One glutamine, on a helix of the target, was the hub of the starting interface, hydrogen-bonded by side chains from different parts of a nanobody. The target was an NTP pyrophosphohydrolase MazG-like domain-containing protein from Archaeoglobus, possibly just one domain of it. All structures and outcomes here came from computation rather than measurement, and real binding may differ.

Target: MDYSQLAEKFIKEMYAKYMKRVNKPGNTPQPWYDFPREQLLSRLFEEIEELRGAVDKGDDENLKDELLDVANFCMYLWGKLTYLG

Starting nanobody: QVQLQESGGGLVQPGGSLRLSCAASGLTSDKNLMSWYRQAPGKERELVATTSKSPSNTQYADSVKGRFTISRDNAKNTVSLQMNSLKPEDTAVYYCNLVDSTGTVMDTYWGQGTQVTVSS

In silico complex, binder last:
Amino acid sequence: MDYSQLAEKFIKEMYAKYMKRVNKPGNTPQPWYDFPREQLLSRLFEEIEELRGAVDKGDDENLKDELLDVANFCMYLWGKLTYLG
Amino acid sequence: QVQLQESGGGLVQPGGSLRLSCAASGLTSDKNLMSWYRQAPGKERELVATTSKSPSNTQYADSVKGRFTISRDNAKNTVSLQMNSLKPEDTAVYYCNLVDSTGTVMDTYWGQGTQVTVSS
Repeated sequence: MDYSQLAEKFIKEMYAKYMKRVNKPGNTPQPWYDFPREQLLSRLFEEIEELRGAVDKGDDENLKDELLDVANFCMYLWGKLTYLG
Repeated sequence: QVQLQESGGGLVQPGGSLRLSCAASGLTSDKNLMSWYRQAPGKERELVATTSKSPSNTQYADSVKGRFTISRDNAKNTVSLQMNSLKPEDTAVYYCNLVDSTGTVMDTYWGQGTQVTVSS
């Protein structure tokens, strides 16, 4: 598995996790538009604390899940800084 | 239904202090950010400070660093903003904000606002 194949699989998992939340009736938030960088940063750091907890417990399934949350907030912040100011 | 109740606004002289408070009720998640925003006349609403249940996850706007302190009582779901060394530029309606989230998608709630006026 090369870098491109791994990246494609990871992005699909990030998207799947995002879509589970966005399907609430009447609620389609776009965090990279809707929240200032400071709130996105606070959420990222909170998810990193959850990831540390999963590592400490040896809970690999939860660790994989928290990695997707961290990655999505990284992407929201990166997108905000790159395209939205 | 999440509800936010703000208090503590008022008129104060430059260099003075005020403390804002906001109580949240009706929460459905134990994962949330509580924040203060402000909006001056003719300007866009801007973030002032934000914190999670962990104080290590606290962020401030550059314009208020060193002067404002956000703090949170997790047992009461109450957030406070201690505003010191107030300037005329801090004059705005201050809004309590809650982001209630379980994962990467976040639901947001707003209070009605409280006026802060810094004037001689």

Numbering runs sequentially along each chain, not by an antibody scheme. That glutamine was Q39, held by the binder's S35, Y37 and N97. Nearby, CDR3 lay across the target's F35, R43 and F73. Every swap was made in the binder, and each mutant was built on the running best and compared with it.

## Mutant 1: T104A

T104A, in CDR3, was predicted to be helpful. Threonine had rested against the target's D69 and N72. Alanine kept N72, left D69 and settled against Y76, to which its backbone made a hydrogen bond. The smaller side chain probably let the loop sit closer. This became the running best.

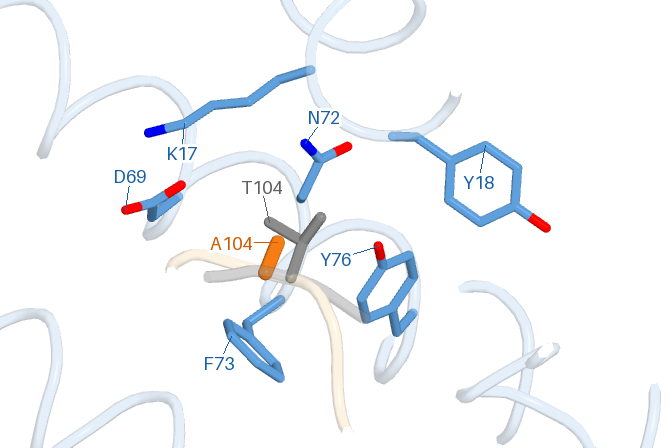
T104A near target D69, N72 and Y76, with the old side chain gray, the new one orange and target residues blue. Each close-up shows one of several predicted models, with close polar atoms joined by dashes; the text counts only contacts that most of the models share.

## Mutant 2: K31R/L33Y/N57D

K31R/L33Y/N57D was predicted to be very harmful. In CDR1, K31 had paired with the target's E47, and L33 had nestled against Q39, S42 and R43. In CDR2, N57 had hydrogen-bonded to the backbone of target S42. The mutant could not be placed reliably, and this result alone could not say which swap was responsible.

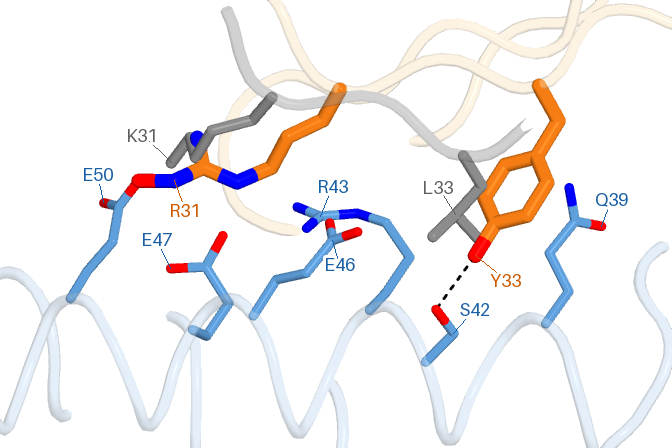
L33Y and K31R with target Q39, S42, R43, E47 and E50.

## Mutant 3: L33A

The prediction for L33A alone was also very harmful. With leucine's contacts to the target's Q39, S42 and R43 at stake, no convincing complex emerged. A methyl group was presumably too small to cover that stretch of helix.

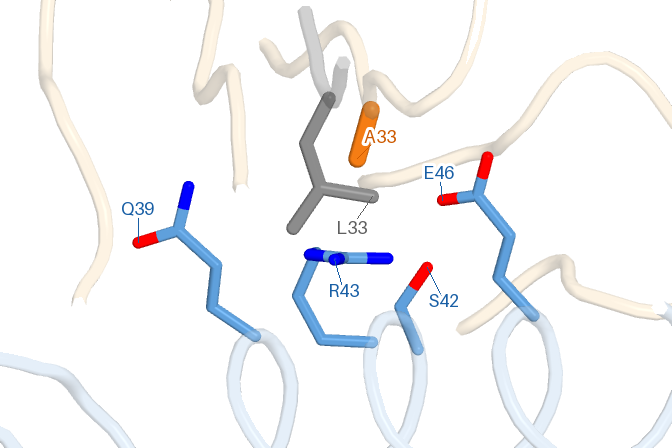
L33A beside target Q39, S42 and R43.

## Mutant 4: D107T

D107T, in CDR3, was predicted to be helpful. It traded a salt bridge with the target's K24 for contact with G26 in the same loop, while binder S101 shifted a hydrogen bond from target R43 to E46. Exposed salt bridges often contribute little because water competes for both partners, though the contacts did not clearly explain the gain. The swap joined T104A in the running best.

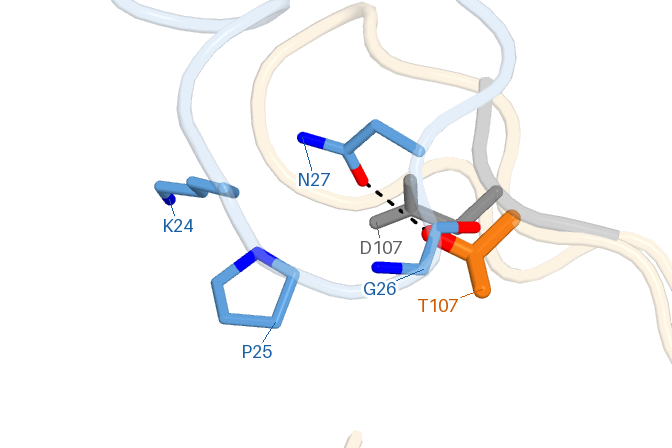
D107T beside the target loop from K24 to N27.

## Mutant 5: N32F/S101Y/G103L

Together, N32F/S101Y/G103L were predicted to be very harmful. Neither F32 in CDR1 nor L103 in CDR3 found a lasting partner. Y101 still reached the target's R43 and E46 but lacked serine's backbone hydrogen bond to R43, and binder K31 lost its salt bridge to E47. The added bulk may have unsettled both loops.

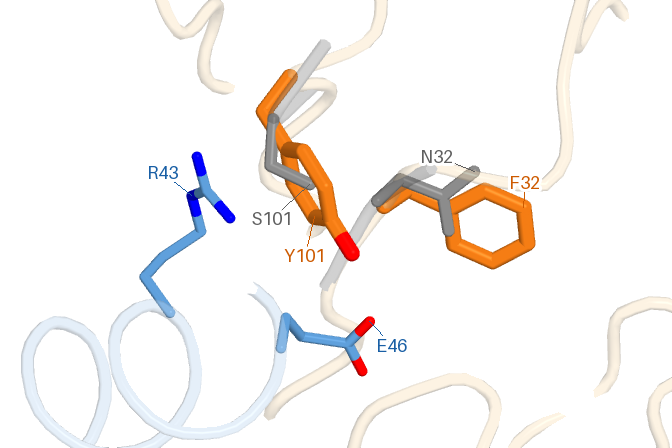
S101Y and N32F with target R43 and E46.

## Mutant 6: K31R/S101Y/M106I

K31R/S101Y/M106I was predicted to be harmful. R31 added a salt bridge to the target's E50, and Y101 made its backbone hydrogen bond to R21 instead of R43. In CDR3, methionine had reached target P31, F35, R43 and F73, whereas isoleucine touched only R21 and F35. A shorter, branched side chain may have fitted less well, but the swaps could not be separated.

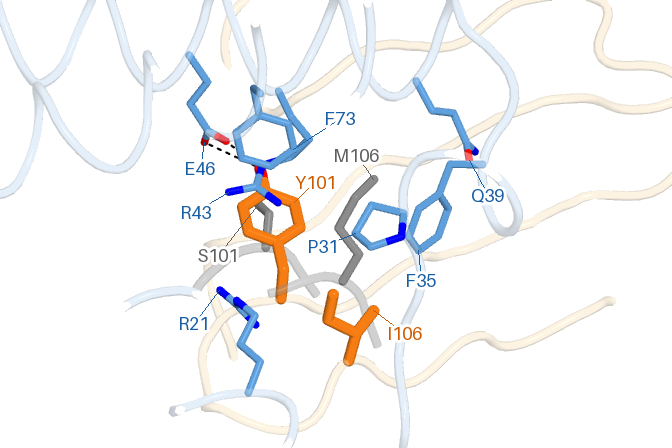
M106I and S101Y among target R21, F35, R43, E46 and F73.

## Mutant 7: S56A

S56A, in CDR2, was predicted to be harmless. Neither serine nor alanine held a consistent contact with the target, so the hydroxyl seemed dispensable here. With nothing gained, the running best kept serine.

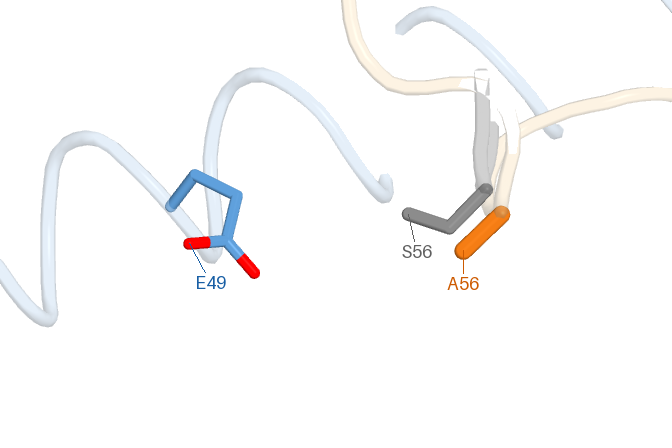
S56A near target E49.

## Mutant 8: G103A

Adding a methyl group with G103A was predicted to be harmful. Neither residue engaged the target consistently, although binder N57 rearranged its contacts with target S42. Direct contacts offered no explanation; perhaps CDR3 needed a backbone shape that glycine adopts more easily.

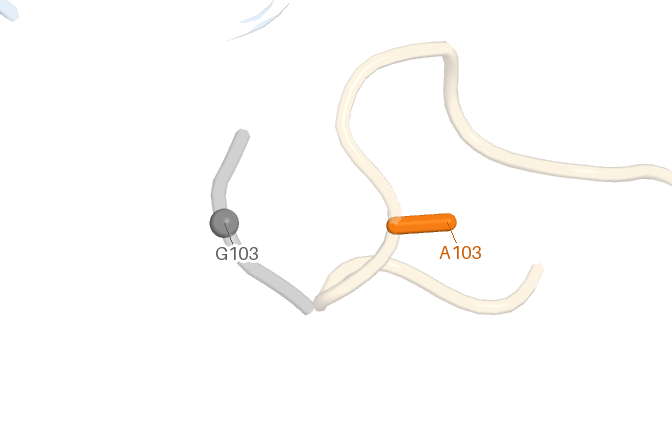
G103A, with the old binder laid onto the new pose and no target residue close enough to draw.

## Mutant 9: S35Q

S35Q, in CDR1, was predicted to be very harmful. Serine had hydrogen-bonded to the target's Q39, and with glutamine the binder had no dependable placement. Glutamine can make such bonds too, but was probably too long for a space shared with the binder's Y37 and N97.

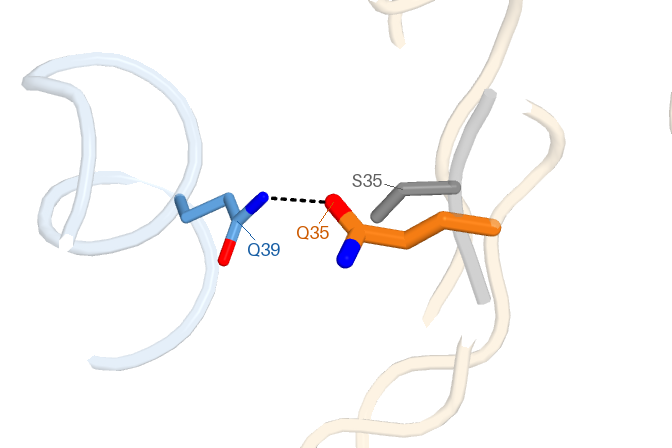
S35Q facing target Q39.

## Mutant 10: L33M/N97Y/T107S

For L33M/N97Y/T107S, the predicted effect was very harmful. L33 and the CDR3 residue N97 had both contacted the target's Q39, while T107 had lain against G26. No credible arrangement was found for the mutant. Crowding around Q39 was a plausible cause, though no single swap could be blamed.

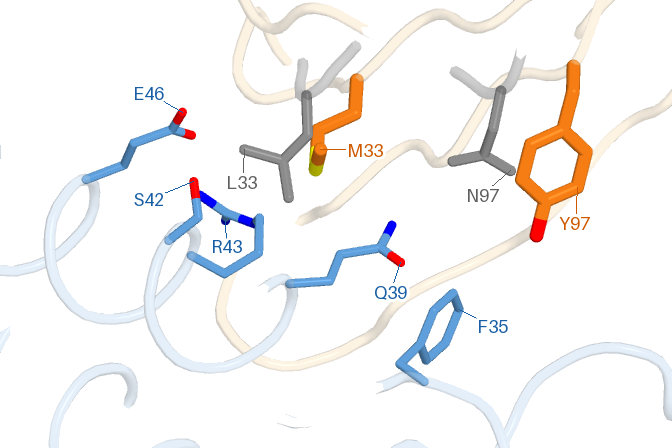
L33M and N97Y near target F35, Q39, S42 and R43.

## Mutant 11: S101Y

On its own, S101Y was predicted to be very harmful. Tyrosine kept contact with the target's R43 and a hydrogen bond to E46, but lost the backbone bond to R43. Binder K31 also came away from target E46 and E47. This echoed mutant 5, suggesting that the ring displaced its neighbours and could account for that loss by itself.

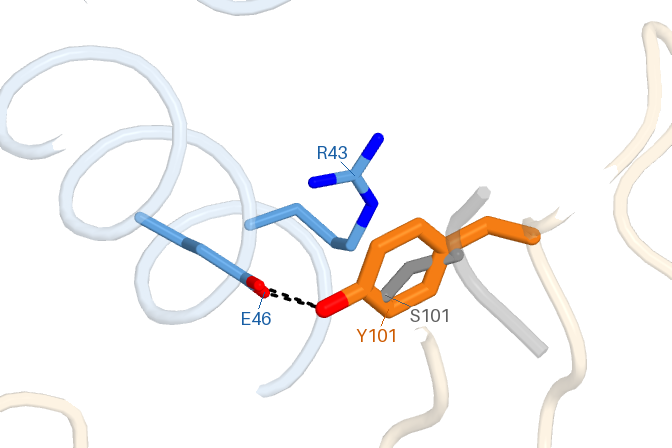
S101Y against target R43 and E46.

## Mutant 12: N97L

N97L was predicted to be harmful. Asparagine had hydrogen-bonded to the target's Q39, whereas leucine only grazed Q39 and F35. Binder T50 picked up a hydrogen bond to Q39, but L33 lost contact with it. Leucine is close to asparagine in size, so the missing polar group was the likely problem.

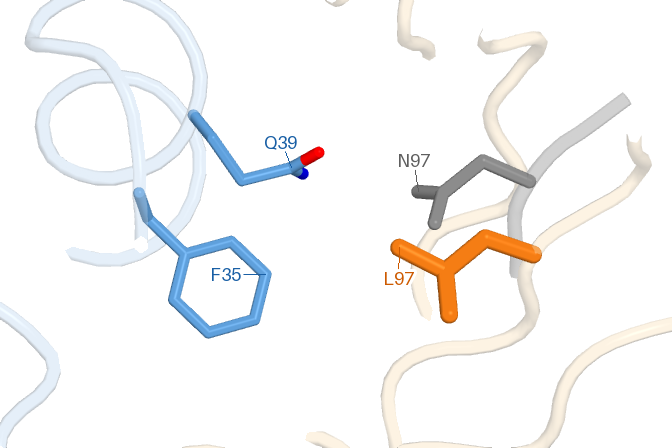
N97L next to target F35 and Q39.

## Mutant 13: S101F

The swap S101F was predicted to be very harmful. Serine had bonded to the target's R43 and E46; phenylalanine left the position of the whole binder uncertain. It brought nearly the bulk of tyrosine, without a hydroxyl to offer E46.

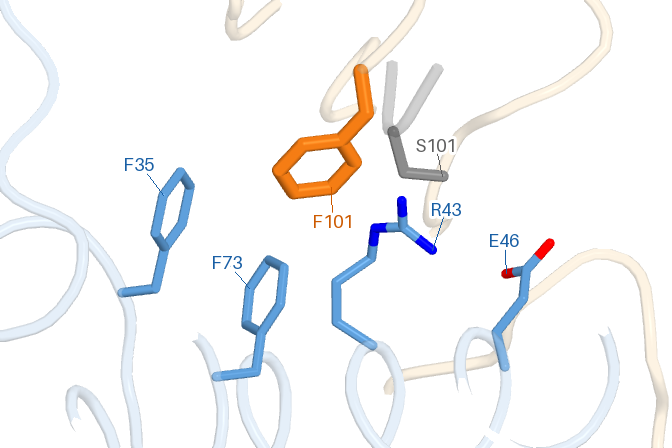
S101F among target F35, R43, E46 and F73.

## Mutant 14: S101G

Removing the side chain with S101G was predicted to be harmful. Glycine preserved the backbone hydrogen bond to the target's R43 but gave up the packing against it and the bond to E46. Taken with the aromatic swaps, this suggested that the position needed both small size and a polar side chain.

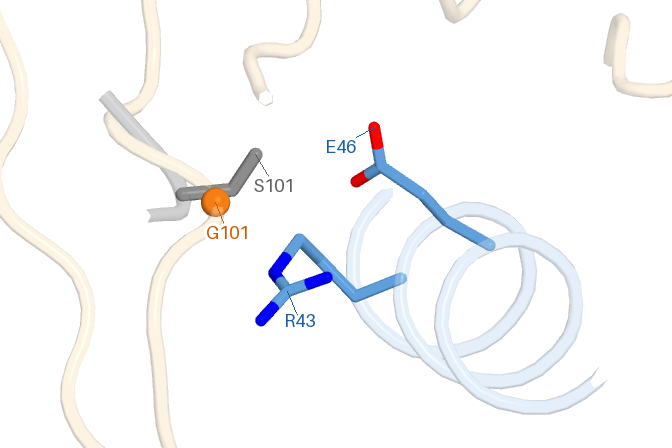
S101G beside target R43 and E46.

## Mutant 15: L33Y

L33Y, this time alone, was predicted to be very harmful. Leucine's fit against the target's Q39, S42 and R43 gave way to no trustworthy complex, so this swap could have been enough to spoil mutant 2. With alanine apparently too small and tyrosine too large, the space seemed closely matched to leucine.

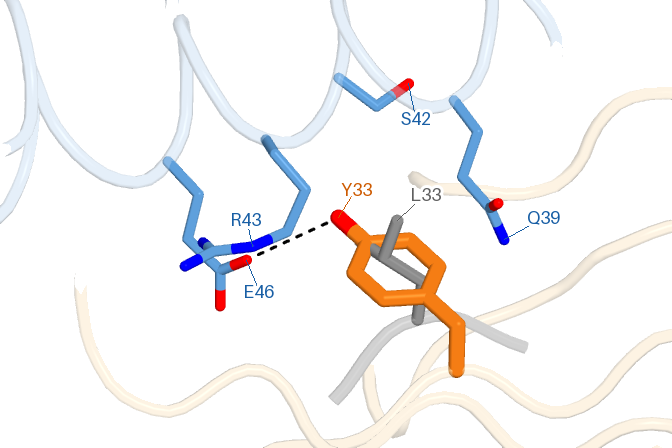
L33Y against target Q39, S42 and R43.

## Mutant 16: T50V/T102Y/T107F

T50V/T102Y/T107F was predicted to be very helpful. In CDR2, V50 kept threonine's contacts with the target's E38 and Q39. In CDR3, Y102 lay against target R21 and K24, where threonine had held no stable contact. F107 left G26 and spread across K24, N27, T28 and P29.

Aromatic rings pack well against proline and the long stems of arginine and lysine, which may explain the gain. However, the whole binder also shifted, with K31 gaining a salt bridge to target E66, and no swap was tested alone. All three entered the running best.

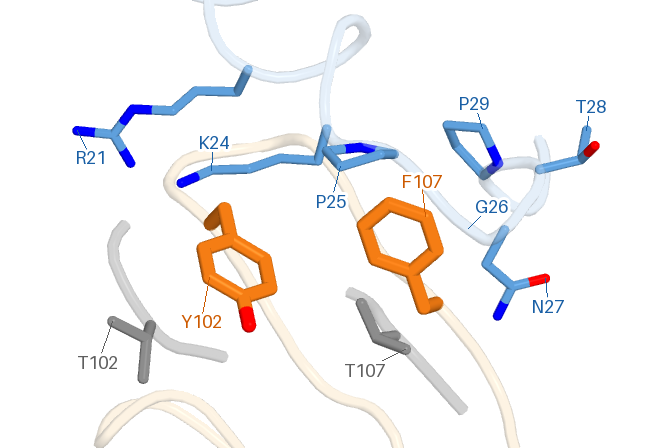
T107F and T102Y with target R21, K24, N27, T28 and P29.

## Mutant 17: K31R

K31R by itself was predicted to be harmless. Lysine already formed salt bridges with the target's E47 and E66. Arginine kept them, added one to E50 and touched E46, yet brought no clear benefit. Either positive charge seemed to suit this acidic patch, and lysine stayed.

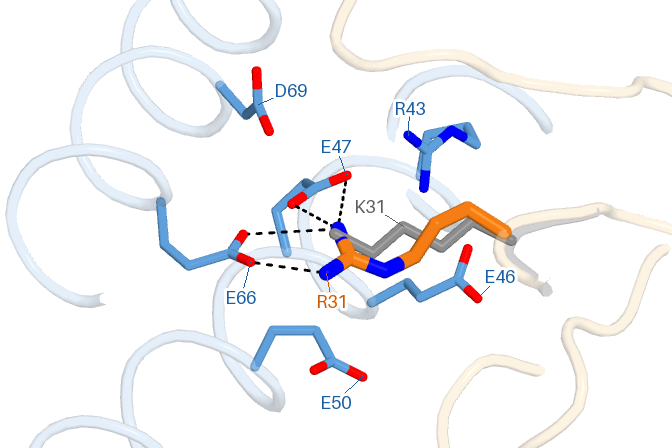
K31R facing target E46, E47, E50 and E66.

## What the predictions favored

The overall best was mutant 16, which carried T50V/T102Y/T104A/D107F relative to the start. It was predicted to be far better than the starting nanobody, with a confidently modelled interface.

Final nanobody: QVQLQESGGGLVQPGGSLRLSCAASGLTSDKNLMSWYRQAPGKERELVAVTSKSPSNTQYADSVKGRFTISRDNAKNTVSLQMNSLKPEDTAVYYCNLVDSYGAVMFTYWGQGTQVTVSS

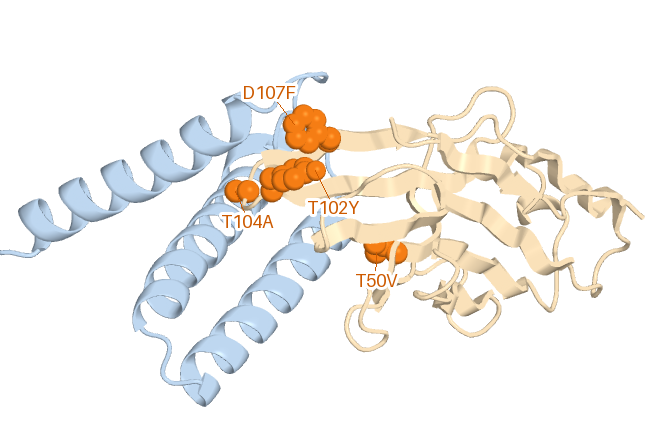
The final complex, with the target pale blue, the binder pale orange and side chains that differ from the start as orange spheres.

The predictions favored a close, polar fit around the target's Q39, supplied by the binder's S35, Y37 and N97, with leucine at 33 covering the adjacent helix. Along CDR3, they favored serine at 101 beside target R43, glycine at 103 and a small alanine at 104 against Y76. Binder M106 lay among the target's F35, L40, F73 and Y76, although it was never swapped alone. A positive side chain at 31 matched the target's glutamates.

Room for larger side chains appeared around the target's R21 and its loop from K24 to P29, where the best design placed aromatic rings at 102 and 107 as part of a combined change. The changes to avoid, by these predictions, were shrinking or enlarging L33, lengthening S35, making N97 nonpolar, adding a side chain at 103, and either stripping S101 of its side chain or replacing it with a ring.